# Shaping a nanobody against GrpE

GrpE is the bacterial nucleotide exchange factor for the chaperone DnaK. The site in question lay mostly on its strands and loops, with a helix along one edge, and mixed hydrophobic side chains with acidic ones.

Target sequence: MAIKNRKKQEKSSAADADQKVRELEENWKRALADYRNLEKRIESQQQAFVRLANAALIDKLLSILDDLERAASHLKDDGLNLVIGKLNGVLDSEGVKAIKSEGEAFNPETMDCTEMVNGPKNAVTETVLKGYTLNDHVIRPAKVKVGNGQAIRS

Starting nanobody: QVQLVESGGGLVQAGGSLRLSCTASGRTFSIAAMAWFRQAPGKERDRVSAIDISKGLTWYHDSVKGRFTISRDNAKNTVYLQMNSLKPEDTAVYYCAARPYRRPGQPFVYRYWGQGTQVTVSS

Structure prediction before any mutation:
């Protein structure tokens, strides 16, 4: 009687231990997957953070470029135009490219619509402010006017 | 803070249709655009379609033009992707994303993401 009961308890305890081992293994695998997913998120966030910092500085420089271009349109000065050209060259060498928007179809990934105007539907009719990418990431969207599909009145 | 909840994924045969929904909650007044992305196994996440929330302007990747339609219901804070004439190459996890209004000096990125919904198109 007593010996039989001990053997039953020992078998039941061994089965319970086996089940706990399986549960712990599954928990361990889940924790490892979560850790690897967290690792990937941290690496991605670090890369995004670096792009953010560079983009913020370049965005400030682009605001200055806008002011220079505005001044150049008033002054009609060859020397100023040469300096603007050199600045654009530096920006291009760093991977900063203007967004092609005039005459294109509207793209909310690269453009902000400031106004709907009469003109071909979803077509960019005017670029109000130049947009730019840094290494294919939008650092400033183009500000554009977009056609609403109504005929242009003369 | 904005939360996005996707629905409508599933298994469909080639030539079939599905409609995906994405409902936004939280500070939804701050959302400037919403988009659908997709990621097939072993591939980078690709842009599928986008919509400007206030003006309703739409954009489509060339691979889905004429087959997919993005639309919005601002009263329900919901964006839909009607997917018609589905092909096996449309098989992917589809993600809803939202981009807030940009402040000067802030990045132009989708900040809020849903969990994704599986779309499988069989031959």
């Amino acid at each position: 009687m007593a010996i039989k009961n001990r053997k039953k308890q020992e078998k039941s305890s061994a089965a319970d231990a086996d089940q706990k081992v399986r549960e712990l293994e599954e928990n361990w695998k889940r924790a490892l997957a979560d850790y690897r997913n967290l690792e990937k998120r941290i690496e991605s966030q670090q890369q995004a953070f670096v792009r953010l910092a560079n983009a913020a500085l370049i965005d400030k420089l682009l605001s200055i470029l806008d002011d220079l271009e505005r001044a150049a349109s008033h002054l009609k000065d060859d020397g100023l135009n040469l300096v603007i050209g050199k600045l654009n060259g530096v920006l291009d060498s760093e991977g900063v490219k203007a967004i092609k928007s005039e005459g294109e179809a509207f793209n909310p990934e690269t453009m902000d619509c400031t106004e709907m105007v009469n003109g071909p539907k979803n077509a960019v009719t005017e670029t109000v402010l130049k947009g730019y990418t840094l290494n294919d990431h939008v650092i400033r969207p183009a500000k554009v006017k977009v056609g609403n599909g109504q005929a242009i009145r003369s | 803070q904005v939360q996005l909840v996707e629905s409508g994924g599933g298994l469909v045969q080639a030539g079939g249709s599905l409609r995906l929904s994405c409902t936004a909650s939280g500070r939804t007044f701050s959302i400037a655009a919403m988009a659908w992305f997709r990621q097939a196994p072993g591939k980078e996440r690709d842009r599928v379609s986008a919509i400007d929330i206030s003006k309703g302007l739409t954009w489509y990747h060339d691979s889905v033009k004429g087959r997919f339609t993005i639309s919005r219901d601002n009263a329900k804070n919901t964006v839909y992707l009607q997917m018609n004439s589905l092909k096996p190459e449309d098989t992917a996890v589809y993600y809803c994303a939202a981009r807030p209004y940009r402040r000067p000096g802030q990045p132009f990125v989708y900040r809020y993401w849903g969990q994704g919904t599986q779309v499988t198109v069989s031959s």

All structures and binding outcomes here are computational estimates, and none was measured. Residues are numbered sequentially along each chain, not by an antibody scheme.

In the starting model, the nanobody's CDR2 loop lay across a patch including GrpE's Phe106, Cys113 and Met116. CDR3 reached the target's acidic Asp59, Glu109 and Asp112, and the nanobody's framework residue Arg47 formed a salt bridge to that same glutamate. Each design was built on the current lead, meaning the best so far, and compared with it.

## CDR2's patch and CDR3's footing

The first mutation was L57P, at a CDR2 leucine that rested against GrpE's Phe106, Cys113, Met116 and Val146. Computed binding was essentially unchanged, so the starting nanobody remained the lead. Proline touched the same four residues, suggesting that its compact nonpolar ring could stand in for leucine. Elsewhere, the binder's Ala50 met target Pro108 and its Thr58 gained hydrogen bonds to target Asn122, while its Tyr110 lost one to target Glu109.

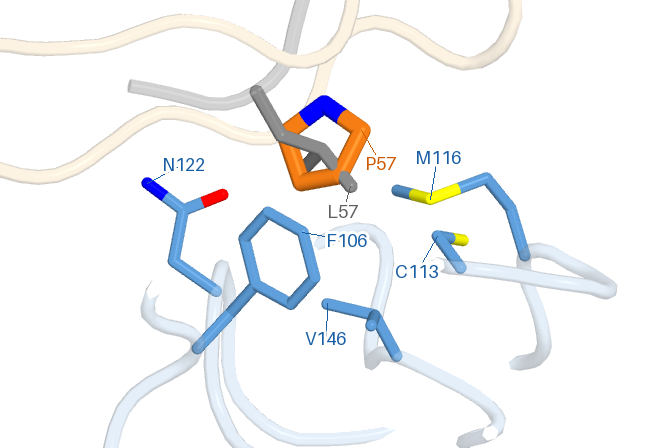
L57P beside GrpE's Phe106, Cys113, Met116 and Val146, with the old side chain gray, the new one orange and target residues blue. The close-ups each come from a single predicted structure, whose polar contacts are dashed; the text counts only contacts that most of the models share.

The next design combined A35P, K55R and L57R. The binder's Ala35 had no steady target contact, its Lys55 touched GrpE's Cys113 and Met116 and hydrogen-bonded to the cysteine's backbone, and its Leu57 covered the hydrophobic patch. The predicted loss was large, and the nanobody could no longer be placed reliably. A charge on the patch or a proline straining the fold could be responsible, but their effects could not be separated.

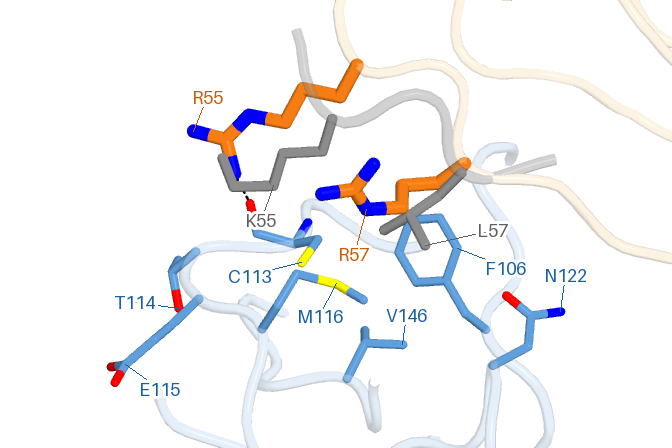
L57R and K55R near GrpE's Phe106, Cys113 and Met116.

In CDR3, F108I replaced a phenylalanine lying against GrpE's Glu109, Val138 and Pro141. This design came out far behind in the prediction, with no trustworthy model of the complex. Isoleucine is also hydrophobic, so the problem may have been its shape.

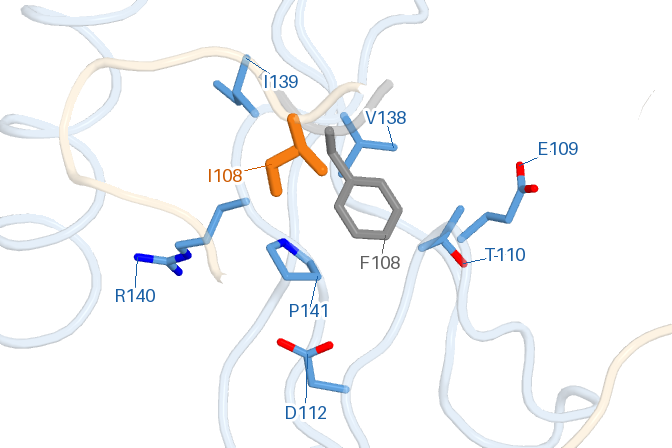
F108I among GrpE's Glu109, Val138 and Pro141.

L57Y, R99F and R102Q then changed the leucine on the patch along with two CDR3 arginines. Arg99 had formed a salt bridge with GrpE's Asp112 and a hydrogen bond to its Pro108 backbone. Arg102 had paired with GrpE's Asp59, bonded to its Ile139 backbone and leaned on its Arg140 and Pro141. Computed binding fell steeply, leaving the arrangement uncertain. Removing two positive charges opposite acidic residues is a plausible cause, though the bulkier tyrosine may have contributed.

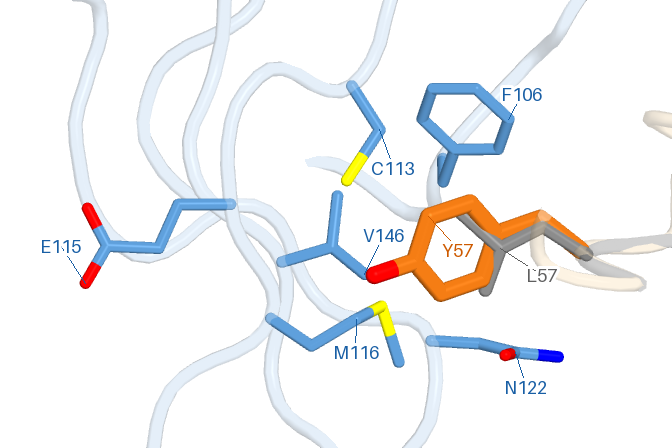
L57Y, laid onto the earlier design's pose, near GrpE's Phe106, Met116 and Val146.

K55F exchanged the lysine that touched GrpE's Cys113 and Met116 for an aromatic ring. The result was a predicted gain, and this became the current lead. Phe55 gave up the hydrogen bond to the cysteine's backbone but lay along the target's Cys113, Thr114, Glu115 and Met116. Broader packing, with no charge to pull out of water, probably outweighed the lost bond.

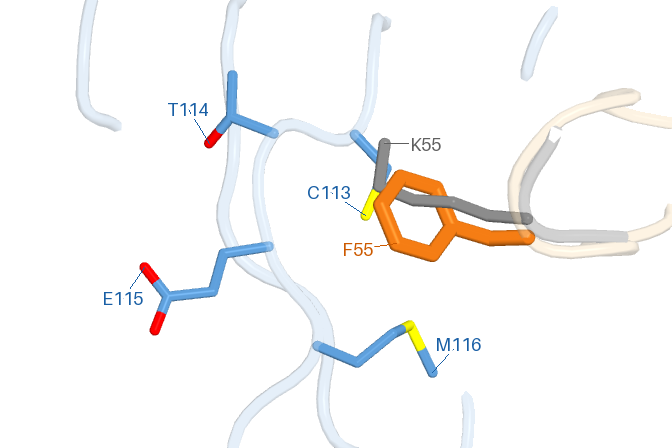
K55F alongside GrpE's Cys113, Thr114, Glu115 and Met116.

## Around GrpE's Pro108 and Glu109

W59F, R99Y and Y110H all faced one stretch of the target. The binder's Trp59 had rested on GrpE's Asn107 and Pro108, its Arg99 had held target Pro108 and Asp112, and its Tyr110 had touched and hydrogen-bonded to target Glu109. The combination was expected to be a much weaker binder and gave no dependable structure. The lost arginine charge was again a suspect, as were the two smaller rings.

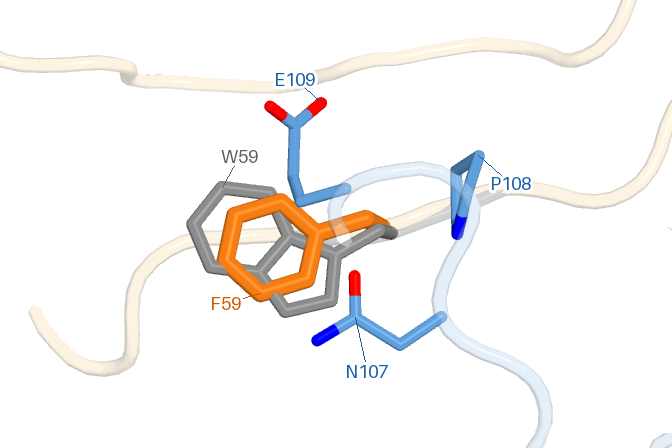
W59F, superimposed on the earlier design's pose, beside GrpE's Asn107, Pro108 and Glu109.

Another design brought together L57T on the hydrophobic patch, W59V opposite GrpE's Asn107 and Pro108, and F108Y opposite its Glu109, Val138 and Pro141. Computed binding dropped sharply, and no convincing complex emerged. Two shortened side chains may have left gaps, or the added tyrosine hydroxyl may have fitted poorly.

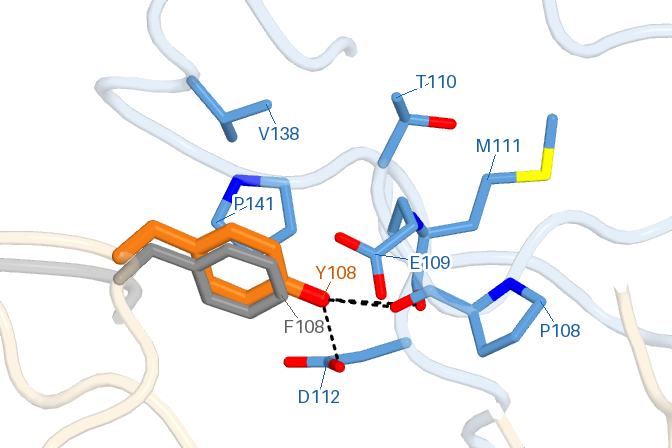
F108Y near GrpE's Glu109, Asp112, Val138 and Pro141.

R99K on its own swapped the arginine holding GrpE's Asp112 and Pro108 for another positive residue. It brought a large predicted loss. Lysine hydrogen-bonded to the backbone of target Pro108 and Glu109, but the salt bridge was gone. Charge alone was apparently insufficient, and arginine's longer reach and forked tip may be needed to engage the backbone and the aspartate together.

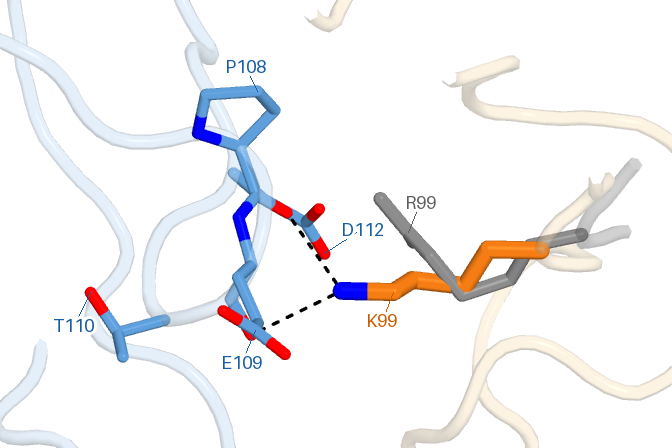
R99K facing GrpE's Pro108, Glu109 and Asp112.

F108T put a small polar residue where the ring had met GrpE's Glu109, Val138 and Pro141. It came out behind in the prediction and was not kept. Threonine lost the glutamate contact, retained the other two and formed a backbone-to-backbone hydrogen bond with target Val138, while the binder's Asp52 reached target Phe106. In this setting, those additions seemingly did not repay the loss of the ring.

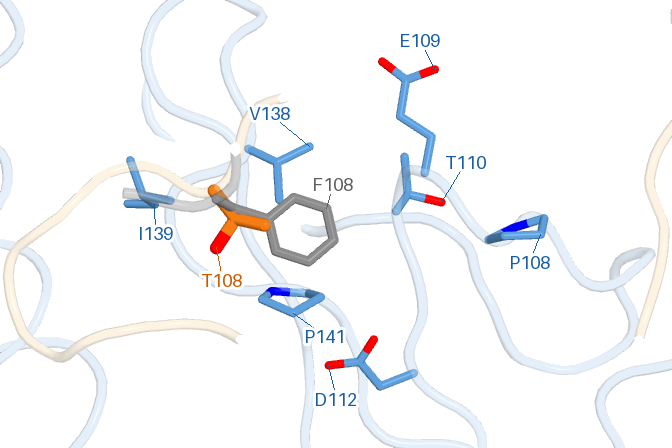
F108T next to GrpE's Glu109, Val138 and Pro141.

## The nonpolar surfaces at GrpE's Phe106 and Val138

With the K55F design still the lead, L57D placed an acid where leucine touched GrpE's Phe106, Cys113, Met116 and Val146. Computed binding went far down, and the nanobody's position became uncertain. Burying a carboxylate among nonpolar side chains is costly, which likely explains the result.

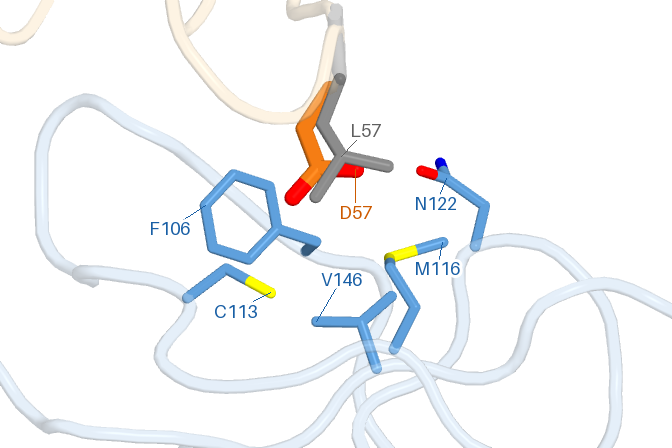
L57D, laid onto the earlier design's pose, against GrpE's Phe106, Cys113, Met116 and Val146.

L57Q offered the same four target residues a neutral amide in place of leucine. This too was expected to bind much more weakly. Glutamine still reached GrpE's Phe106, Met116 and Val146 but lost Cys113. The patch seemed to penalize polarity even without a charge.

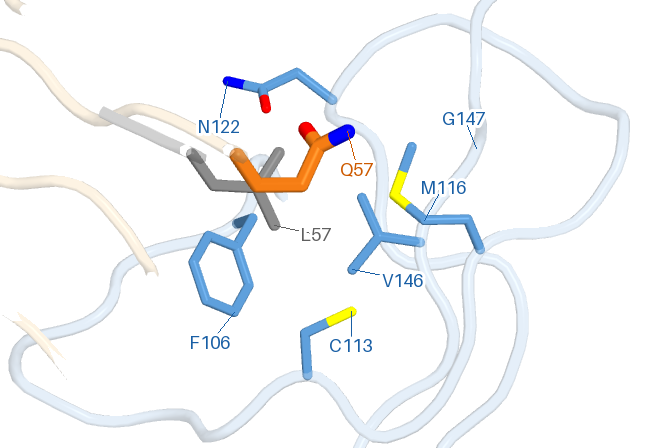
L57Q beside GrpE's Phe106, Cys113, Met116 and Val146.

F108I then came up again, now alongside Phe55, replacing the ring that touched GrpE's Glu109, Val138 and Pro141. Once more the predicted loss was large, with no reliable placement. The change in CDR2 evidently did not make up for isoleucine here.

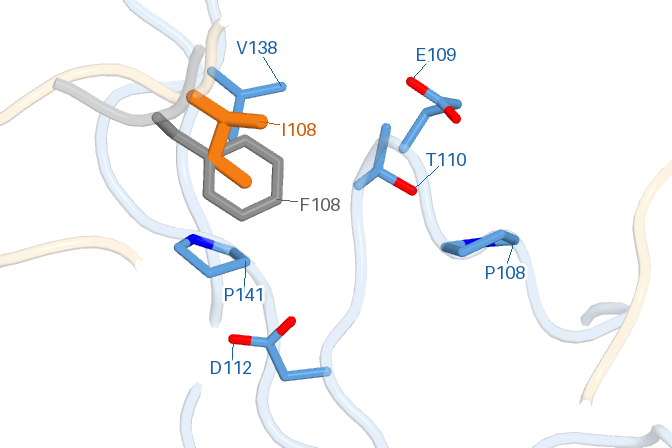
F108I near GrpE's Pro108, Glu109, Val138 and Pro141.

The next design joined L57P, F108T and Y110W, changing the leucine on GrpE's Phe106 patch, the phenylalanine by its Val138 and Pro141, and the tyrosine bonded to its Glu109. It came out ahead in the prediction, and all three mutations entered the current lead. Pro57 kept leucine's contacts, Thr108 touched target Val138 and bonded to its backbone, and Trp110 lay against target Glu109 without a hydrogen bond. The binder's Asp52 also settled against GrpE's Phe106 and Cys113, bonding to the cysteine's backbone.

L57P alone had been neutral in the starting design, F108T alone had been a predicted loss, and Y110W had not been tested singly, so none can take sole credit. Perhaps the larger tryptophan covered part of the target glutamate that the phenylalanine had vacated.

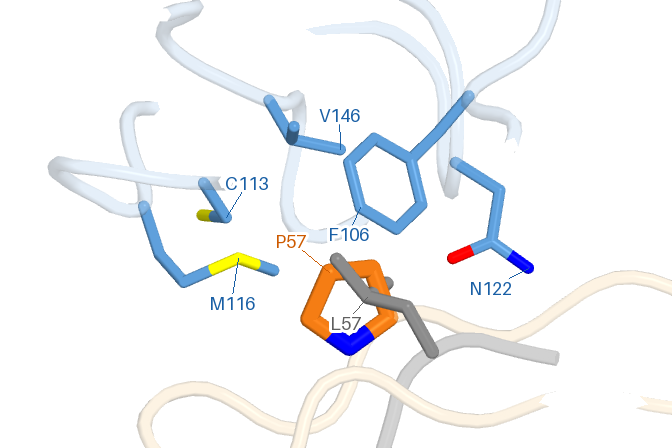
L57P against GrpE's Phe106, Cys113, Met116 and Val146.

## The CDR3 rim and the base of CDR2

P107T altered a CDR3 proline that only grazed GrpE's Val138 and Ile139. Computed binding held level, and the lead kept its proline. Threonine brushed the same residues just as lightly, probably too little for the swap to matter.

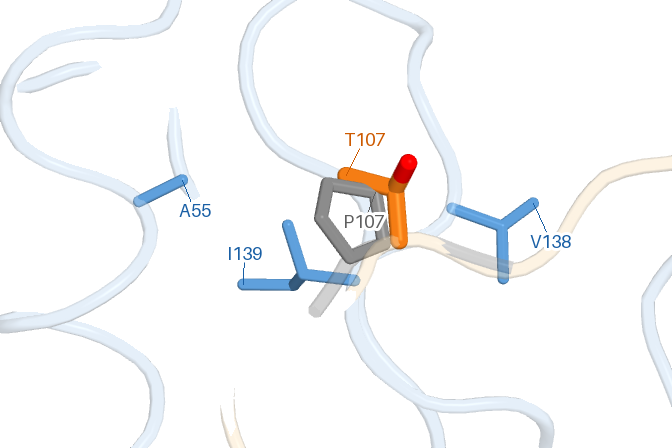
P107T near GrpE's Ala55, Val138 and Ile139.

A50W enlarged a CDR2 alanine that touched GrpE's Pro108. The design fell far behind in the prediction and yielded no credible complex. Tryptophan's rigid double ring was probably too large for the space.

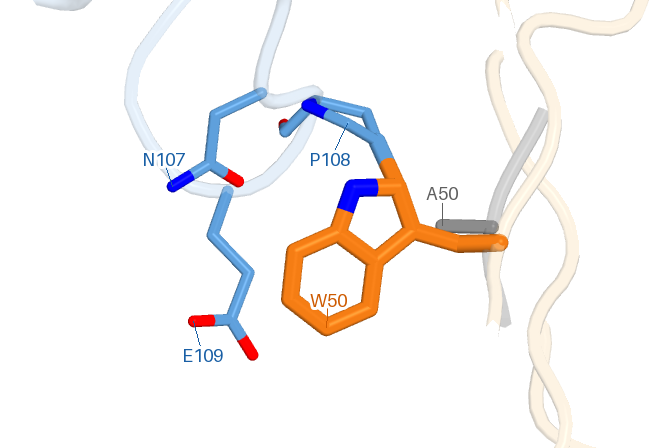
A50W facing GrpE's Asn107, Pro108 and Glu109.

A50M gave the same alanine, beside target Pro108, a long unbranched side chain. Computed binding went up, making this the current lead. Methionine reached both Pro108 and Glu109 of GrpE, plausibly bending into space that tryptophan could not fit. The binder's Ala33 now touched target Pro108, its Tyr101 met target Asp112 and its Trp110 hydrogen-bonded to target Glu109, although its Arg102 lost the bond to target Ile139.

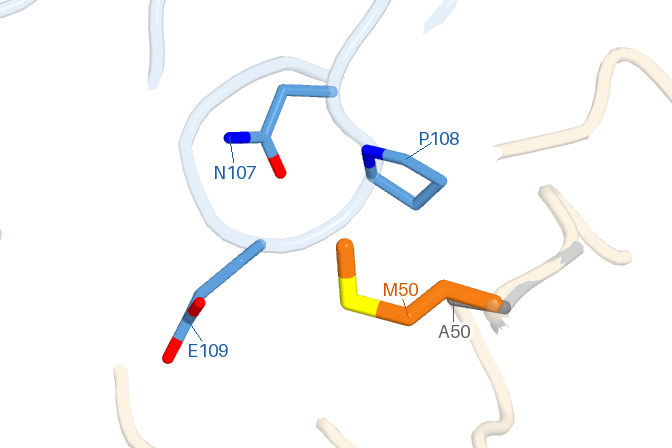
A50M facing GrpE's Asn107, Pro108 and Glu109.

## The interface as a whole

The best design carried A50M, K55F, L57P, F108T and Y110W. It was expected to be a far stronger binder than the starting nanobody, and its interface was modelled with confidence.

Final sequence: QVQLVESGGGLVQAGGSLRLSCTASGRTFSIAAMAWFRQAPGKERDRVSMIDISFGPTWYHDSVKGRFTISRDNAKNTVYLQMNSLKPEDTAVYYCAARPYRRPGQPTVWRYWGQGTQVTVSS

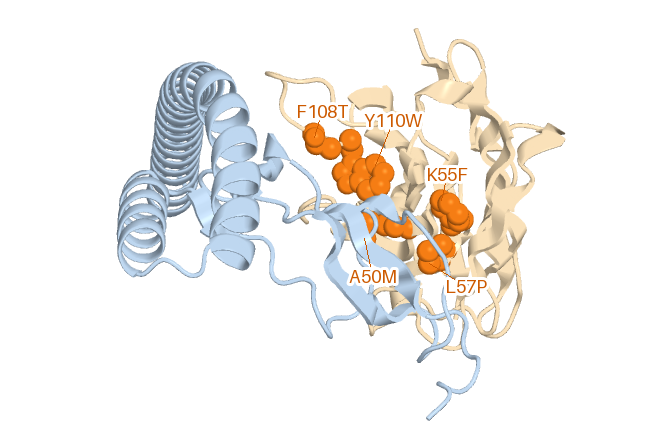
The final complex, with GrpE pale blue, the nanobody pale orange and side chains that differ from the start as orange spheres.

Against this target, the predictions favored nonpolar coverage from CDR2. That meant phenylalanine at binder position 55 along GrpE's Cys113 to Met116, leucine or proline at 57 on its Phe106 patch, and flexible methionine at 50 against its Pro108. Aspartate or glutamine at 57 and tryptophan at 50 were strongly disfavored.

Opposite GrpE's acids, the favored designs kept the binder's Arg47, Arg99 and Arg102. Only Arg99 was tested alone, and even lysine could not replace it. The binder's Trp59 also stayed against target Pro108, though it was only ever changed in combination. At binder position 108, the predictions disfavored isoleucine and preferred phenylalanine to a lone threonine, while threonine did well when accompanied by proline at 57 and a tryptophan at 110 covering GrpE's Glu109.